Designing a nanobody against a cold shock domain-containing protein

A proline on one of the target's strands presents its ring to a cluster of nanobody side chains, with a glutamate-bearing loop close by. The target is a cold shock domain-containing protein from Limosilactobacillus, possibly a single domain of it. All structures and outcomes here are computed rather than measured, so real binding may differ.

Target sequence: MLTGTVKQYDQQKGWGFISIPHEPAVYVHARGIMPYDRHELRSGDRVSLVVIQGKRGPQAARVKIIR

Starting nanobody sequence: EVQLVESGGGLVQPGGSLRLSCAASGFTFDEYYMYWVRQAPGKGLEWVATILARLSMTYYVDSVKGRFTISRDNAKKSLYLQMNSLRAEDTAVYYCARSGNYPDDSSGYGYYIDYRGQGTLVTVSS

Numbering is sequential along each chain and follows no antibody scheme. The proline is target Pro58, met by binder Tyr33 and Tyr35 from CDR1 and Thr50 and Leu52 from CDR2, two of the nanobody's three binding loops. The glutamate is target Glu23, which hydrogen-bonds to the CDR2 backbone. Each candidate is made from and compared with the parent sequence, the best design so far.

Candidate 1. Do you think Tyr59Gly, in CDR2, leaves the target bound more firmly than the parent sequence does?

Result: No, far less firmly, according to the prediction. Binder Tyr59 lies along target Val51, Ile52 and Gln53 and hydrogen-bonds to the Val51 backbone. With glycine, no reliable pose emerges, probably because no side chain remains here to grip that strand.

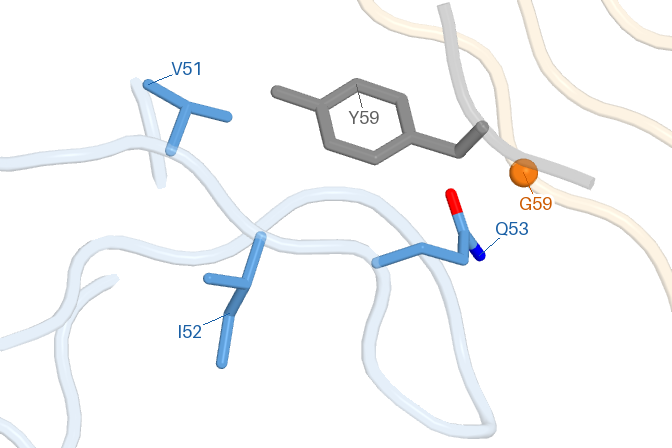
Tyr59Gly, with the old side chain in gray, the new residue in orange and target Val51, Ile52 and Gln53 in blue. Dashes in these pictures mark polar contacts in a single prediction; the text counts only contacts that most of the models share.

Candidate 2. Does Glu31Phe, in CDR1, reduce binding to the target?

Result: No, predicted binding holds. Both glutamate and phenylalanine only graze target Pro24, so trading a charge for an aromatic ring seems to matter little at this edge of the interface. The parent sequence stays as it is.

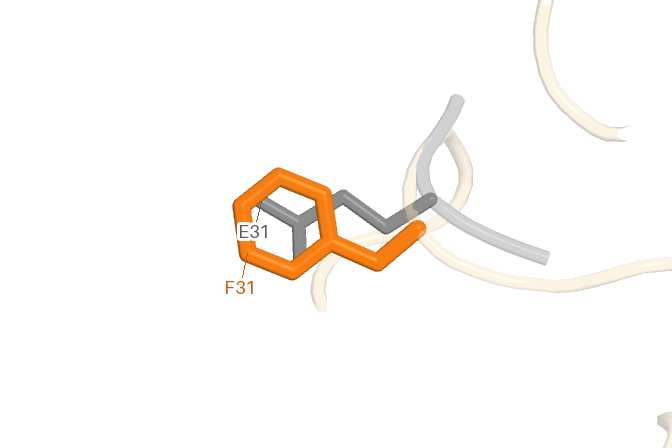
Glu31Phe, with no target residue close enough to be drawn.

Candidate 3. Is binding impaired by Tyr112Lys, in CDR3?

Result: No, it is predicted to be preserved. The tyrosine brushes target Arg56, while the lysine has no lasting contact with the target. That light touch appears dispensable, but the mutation brings no gain and is not kept.

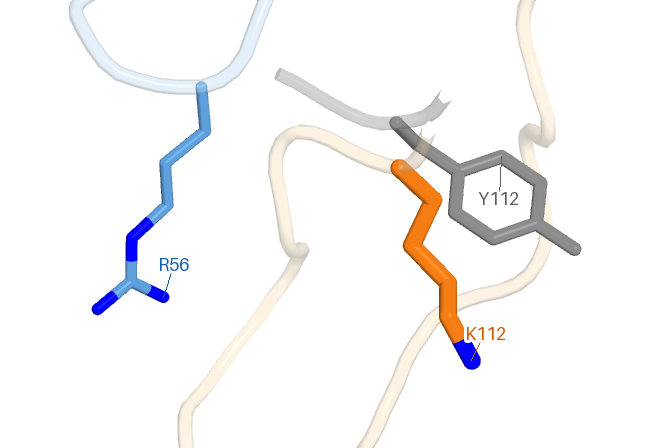
Tyr112Lys beside target Arg56.

Candidate 4. Would you expect Leu55Tyr, in CDR2, to give a firmer hold on the target?

Result: No, the modelled hold is weaker. Binder Leu55 rests against target Leu2 and Glu23, with a hydrogen bond from its backbone to Glu23. Tyrosine keeps all this and reaches target Ile20, while binder Met57 gains contact with target Leu2. The contacts do not explain the decline, a reminder that touching more of the target need not help.

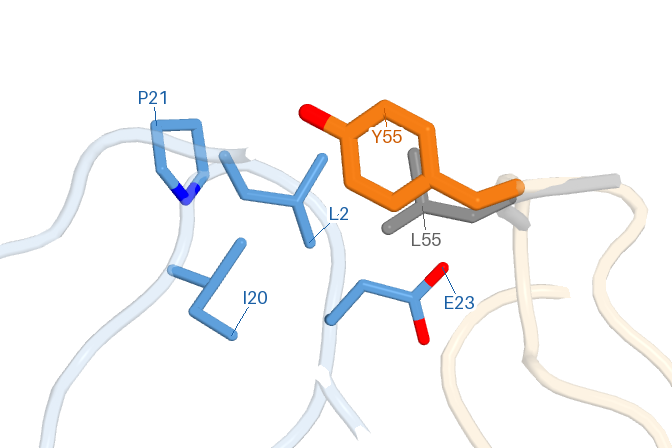
Leu55Tyr among target Leu2, Ile20, Pro21 and Glu23.

Candidate 5. Do Ala53Lys in CDR2 and Ser107Trp in CDR3 together reduce binding?

Result: Yes, they greatly reduce predicted binding. In the parent sequence, the backbone of binder Ala53 hydrogen-bonds to target Glu23, and binder Ser107 has no consistent partner. The double mutant cannot be placed with confidence. Either larger side chain could disturb the fit, and their effects cannot be separated.

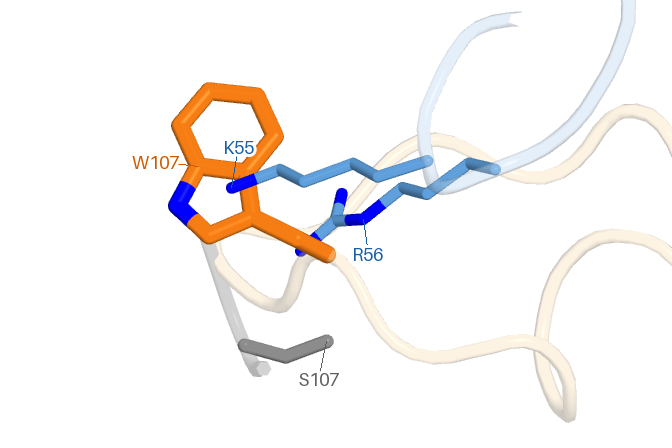
Ser107Trp near target Lys55 and Arg56, with the variant laid onto the earlier design's pose.

Candidate 6. Is binding impaired by Glu31Gly in CDR1 combined with Pro103Asp in CDR3?

Result: Not at all; predicted binding is enhanced. Binder Gly31 grazes target Pro24, as the glutamate does. Binder Asp103 just reaches target Phe17, whereas the proline has no regular contact, and binder Ala53 now settles against target Pro24. Both mutations allow more backbone freedom, which may help the loops seat themselves, but neither can be credited alone. Both enter the parent sequence.

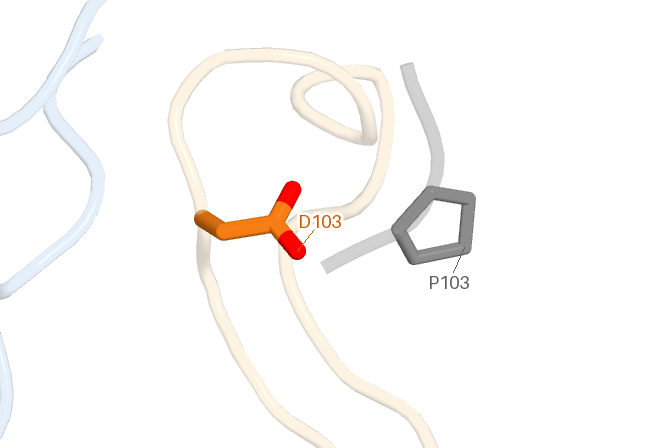
Pro103Asp, with the old binder laid onto the new pose and no target residue near enough to draw.

Candidate 7. What is your view: does Tyr59Ile leave the target more firmly bound?

Result: No, it is predicted to be less firmly bound. Isoleucine still meets target Val51 and Ile52, but it loses Gln53 and has no hydroxyl to bond with the Val51 backbone. Binder Thr50 and Leu52 also slip off target Pro58. New contacts, from binder Tyr33 to target Glu23 and from binder Met57 to target Leu2 and Val51, apparently do not compensate. Hydrophobic bulk alone seems an incomplete substitute for tyrosine.

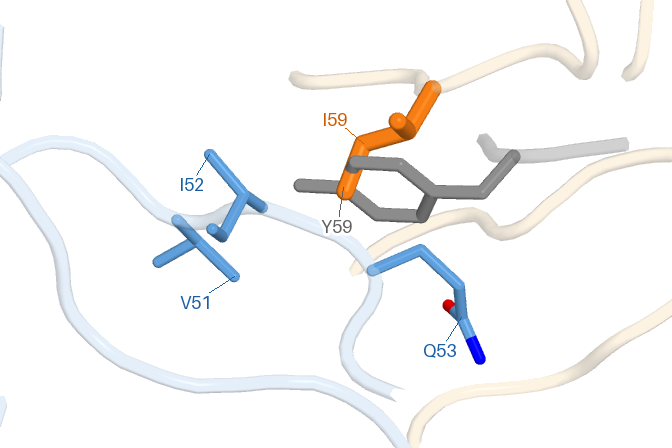
Tyr59Ile alongside target Val51, Ile52 and Gln53.

Candidate 8. Does Tyr112Asp reduce binding to the target?

Result: Yes, it reduces computed binding. Like lysine at this CDR3 position, aspartate gives up a faint contact with target Arg56, yet only aspartate does harm. The contacts do not account for this, and simple attraction to the arginine would suggest the opposite.

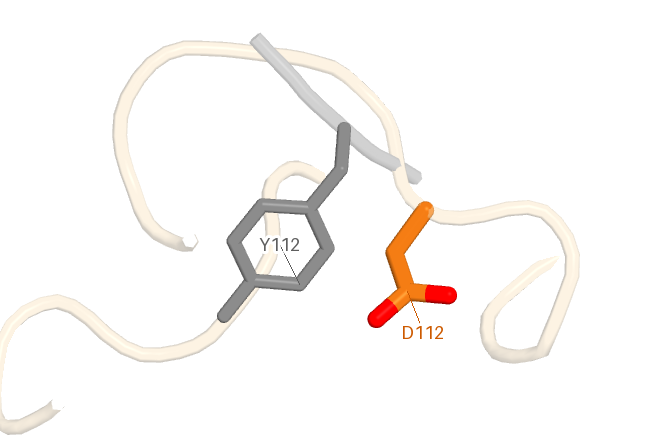
Tyr112Asp, with no target residue within drawing distance.

Candidate 9. Is binding impaired by the neighbouring CDR3 mutations Gly110Glu and Tyr111Glu?

Result: Yes, severely, in the prediction. Binder Gly110 lightly touches target Arg56, while binder Tyr111 leans on target Lys55 and Arg56 and shares a backbone-to-backbone hydrogen bond with the latter. Glutamates might look well matched to this basic loop, but no dependable pose results. Loss of the ring, loss of glycine's flexibility or the added charge could each be responsible.

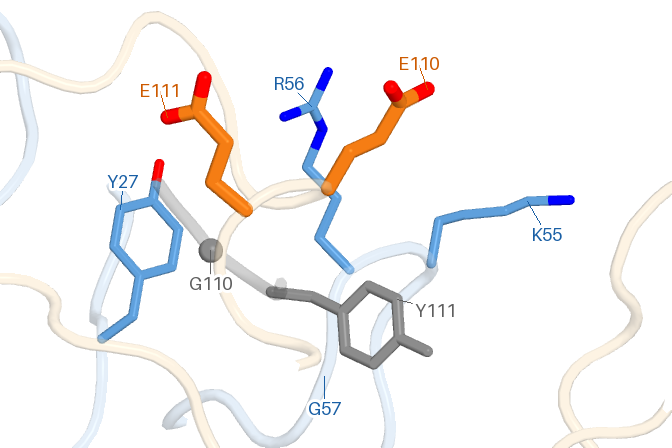
Gly110Glu and Tyr111Glu near target Tyr27, Lys55, Arg56 and Gly57, with the variant laid onto the earlier design's pose.

Candidate 10. Do you expect Thr50His, in CDR2, to hold the target more firmly than the parent sequence does?

Result: No, the predicted hold is much weaker. Binder Thr50 hydrogen-bonds to target Gln53 and sits against target Pro58, roles suited to its hydroxyl and methyl groups. Histidine leaves the pose uncertain. Although it can also form hydrogen bonds, its ring is probably too large for this space.

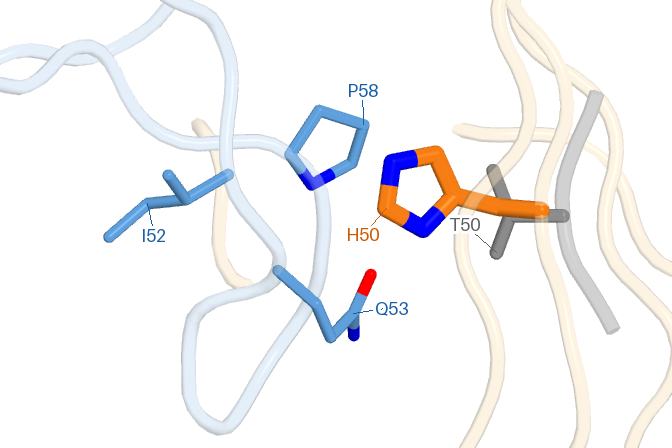
Thr50His beside target Ile52, Gln53 and Pro58.

Candidate 11. Does Tyr33Trp, in CDR1, reduce binding to the target?

Result: No, it greatly increases predicted binding. Tyrosine contacts target Pro24 and Pro58 and hydrogen-bonds to the Pro24 backbone. Tryptophan keeps both prolines, extends over target Ala25 and Val26, and hydrogen-bonds to target Glu23 instead. Elsewhere, binder Tyr102 gains target Ala25, while binder Leu52 and Ala53 lose their packing against target Glu23 and Pro24, respectively. The broader ring plausibly covers this nonpolar patch better while still offering a hydrogen-bond donor. Trp33 joins the parent sequence.

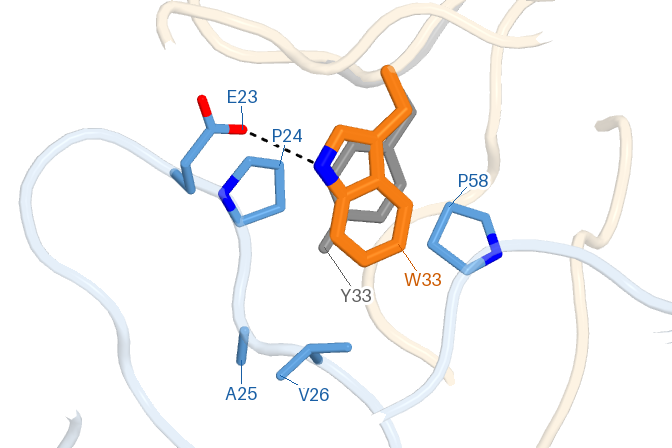
Tyr33Trp among target Glu23, Pro24, Ala25, Val26 and Pro58.

Candidate 12. Is binding impaired by Tyr102Leu, in CDR3?

Result: Yes, modelled binding is impaired. Tyrosine rests on target Ala25, and leucine touches both Ala25 and target Phe17, so lost contacts cannot explain the decline. A flat aromatic ring may simply suit this surface better than a branched side chain.

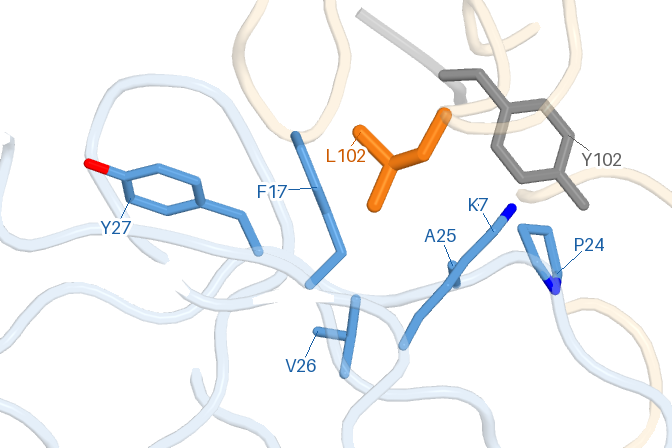
Tyr102Leu with nearby target residues, including Lys7, Phe17, Ala25 and Tyr27.

Candidate 13. In your judgment, does Trp33Leu leave the target bound more firmly?

Result: No, binding is expected to be far weaker. Binder Trp33 spans target Pro24, Ala25, Val26 and Pro58 and bonds to Glu23, whereas leucine yields no trustworthy pose. Leucine is hydrophobic but lacks the broad ring and hydrogen-bond donor that tyrosine and tryptophan share, which may be why it falls short.

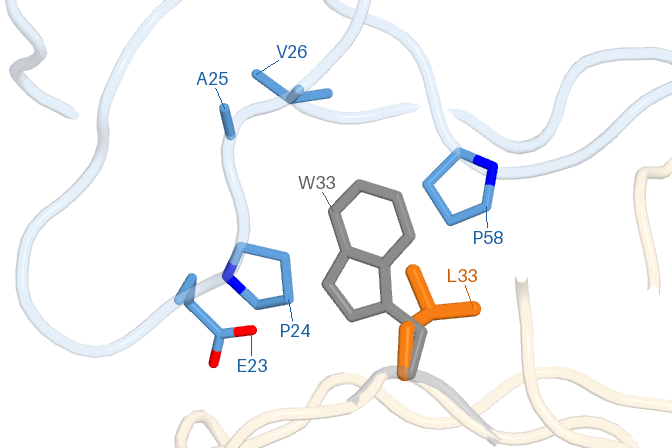
Trp33Leu near target Glu23, Pro24, Ala25, Val26 and Pro58, with the variant laid onto the earlier design's pose.

Candidate 14. Does Leu52Ala, in CDR2, reduce binding to the target?

Result: Yes, predicted binding falls sharply. Leucine presses against target Pro58, while alanine merely skims target Glu23. Binder Trp33, Thr50 and Leu55 also lose target Val26, Pro58 and Leu2, respectively, while binder Trp33, Met57 and Tyr102 pick up target Val51, Glu23 and Lys7. This reshuffling suggests that leucine's bulk helps keep its neighbours seated.

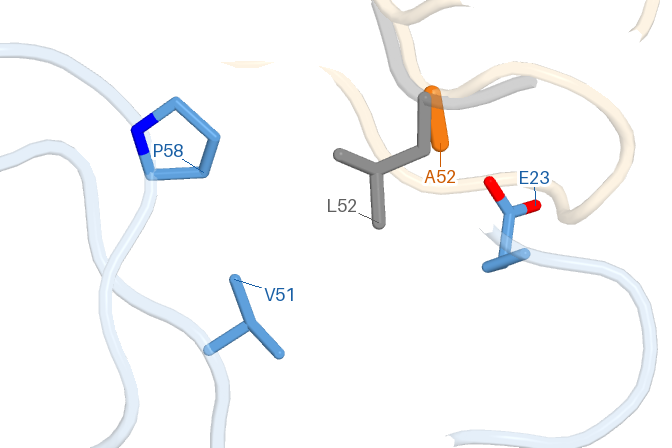
Leu52Ala with target Glu23, Val51 and Pro58.

Candidate 15. Is binding impaired by Ala53Tyr?

Result: Yes, computed binding is heavily impaired. Binder Ala53 engages target Glu23 through its backbone, and with tyrosine no convincing complex is found. A backbone hydrogen bond requires close approach, which a large side chain probably obstructs.

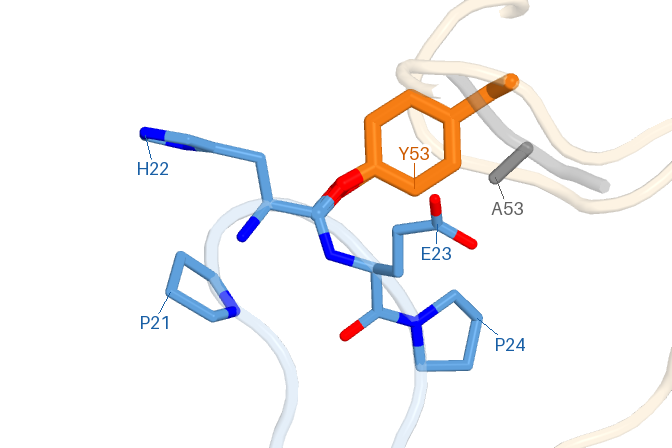
Ala53Tyr beside target Pro21, His22, Glu23 and Pro24.

Candidate 16. Would you say Leu52Asp gives a firmer grip than the parent sequence has?

Result: No, the predicted grip is far looser. Leucine's contact with target Pro58 gives way to an uncertain pose. Aspartate would put a negative charge beside that nonpolar ring and near acidic target Glu23, likely a poor match for both.

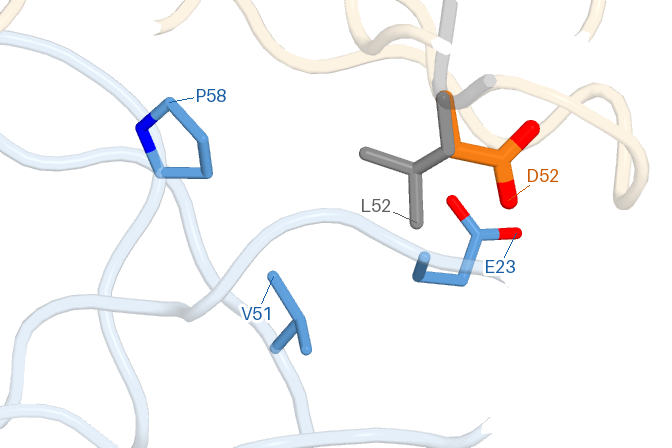
Leu52Asp near target Glu23, Val51 and Pro58.

Candidate 17. Does Met57Leu, in CDR2, reduce binding to the target?

Result: No, it increases predicted binding. Methionine brushes target Leu2 and Val51, and leucine brushes only Leu2. The gains lie elsewhere: binder Leu52 regains target Glu23, and binder Tyr111 hydrogen-bonds to the backbone of target Pro58. The benefit may be indirect, with the less flexible leucine helping the interface settle. Leu57 is carried into the parent sequence.

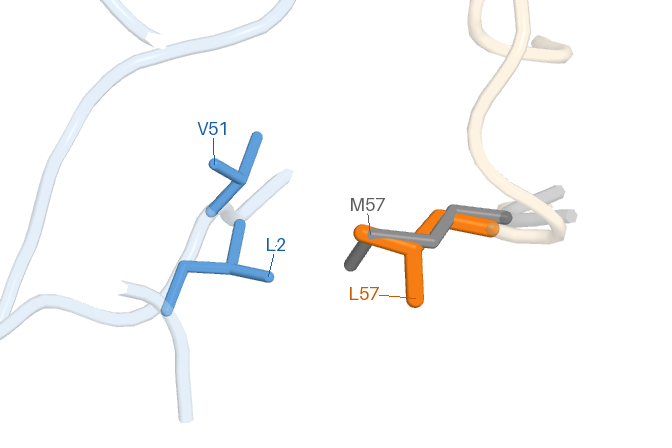
Met57Leu beside target Leu2 and Val51.

Candidate 18. Is binding impaired by Tyr102Asp?

Result: Yes, it is predicted to be impaired. In the current parent sequence, Tyr102 contacts target Phe17 and Ala25, and aspartate does too. However, the salt bridge to target Lys7 passes from binder Asp104 to Asp103, binder Tyr109 loses target Phe17, and binder Tyr111 loses its hydrogen bond to the target Ala25 backbone. Taken with the leucine variant, this suggests that the ring helps position CDR3.

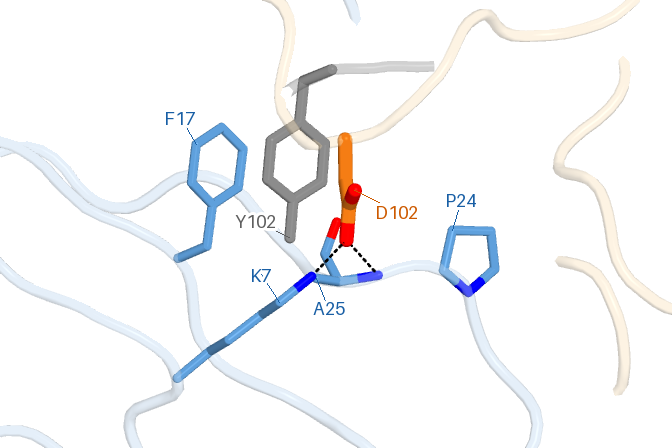
Tyr102Asp near target Lys7, Phe17, Pro24 and Ala25, with the old binder laid onto the new pose.

Candidate 19. Do you think Leu52Arg leaves the target more firmly bound?

Result: No, much less firmly, as modelled. Binder Leu52 fits against target Glu23 and Pro58. Arginine could in principle pair with the glutamate, but no reliable pose appears. As with alanine and aspartate, the likely problem is the loss of a well-sized hydrophobic side chain.

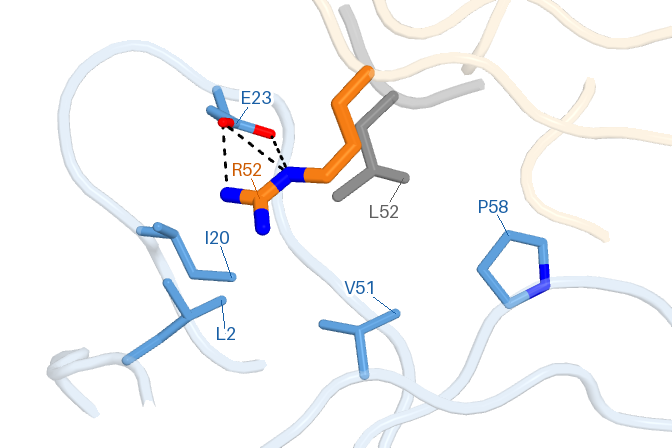
Leu52Arg among target Leu2, Ile20, Glu23, Val51 and Pro58.

The best design overall is candidate 17, which carries Glu31Gly, Tyr33Trp, Met57Leu and Pro103Asp and is predicted to bind far better than the starting nanobody.

Final nanobody sequence: EVQLVESGGGLVQPGGSLRLSCAASGFTFDGYWMYWVRQAPGKGLEWVATILARLSLTYYVDSVKGRFTISRDNAKKSLYLQMNSLRAEDTAVYYCARSGNYDDDSSGYGYYIDYRGQGTLVTVSS

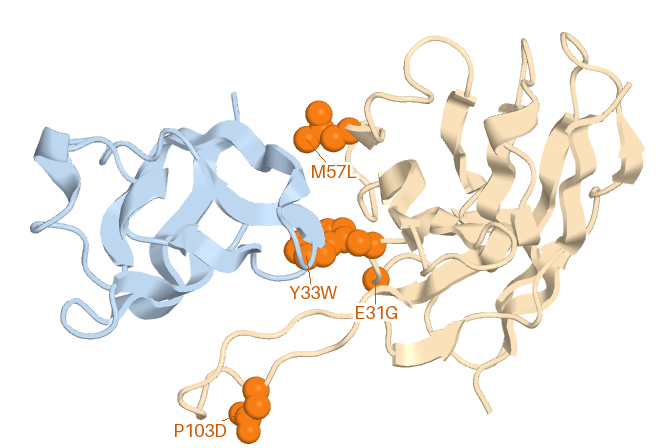
The whole final complex, with the target in pale blue, the binder in pale orange and the side chains that differ from the start as orange spheres.

For this target, the predictions favor a binder that fits closely around target Pro58 and holds the surfaces on either side. Among the residues tried, that means a broad, hydrogen-bonding tryptophan at binder position 33, a compact threonine at 50 and a hydrophobic leucine at 52. A small alanine at 53 and a leucine at 55 suit the stretch of binder backbone that grips target Glu23. Tyrosine at binder position 59 supplies both a ring and a hydroxyl for the target's Val51 strand, and leucine is preferred to methionine at binder position 57.

In CDR3, the favored design keeps Tyr102 over target Phe17 and Ala25. Binder Tyr109 and Tyr111 lie against target Tyr27 and Arg56, and binder Asp104 pairs with target Lys7, though none of these three is tested alone. Binder Gly31 and Asp103 are supported only as a pair. The predictions argue against extra bulk at binder positions 50, 53 and 55, charge or a much smaller side chain at 52, and loss of the rings at 33, 59 and 102. They also disfavor aspartate at 112 and paired glutamates at 110 and 111, even with a basic target loop nearby.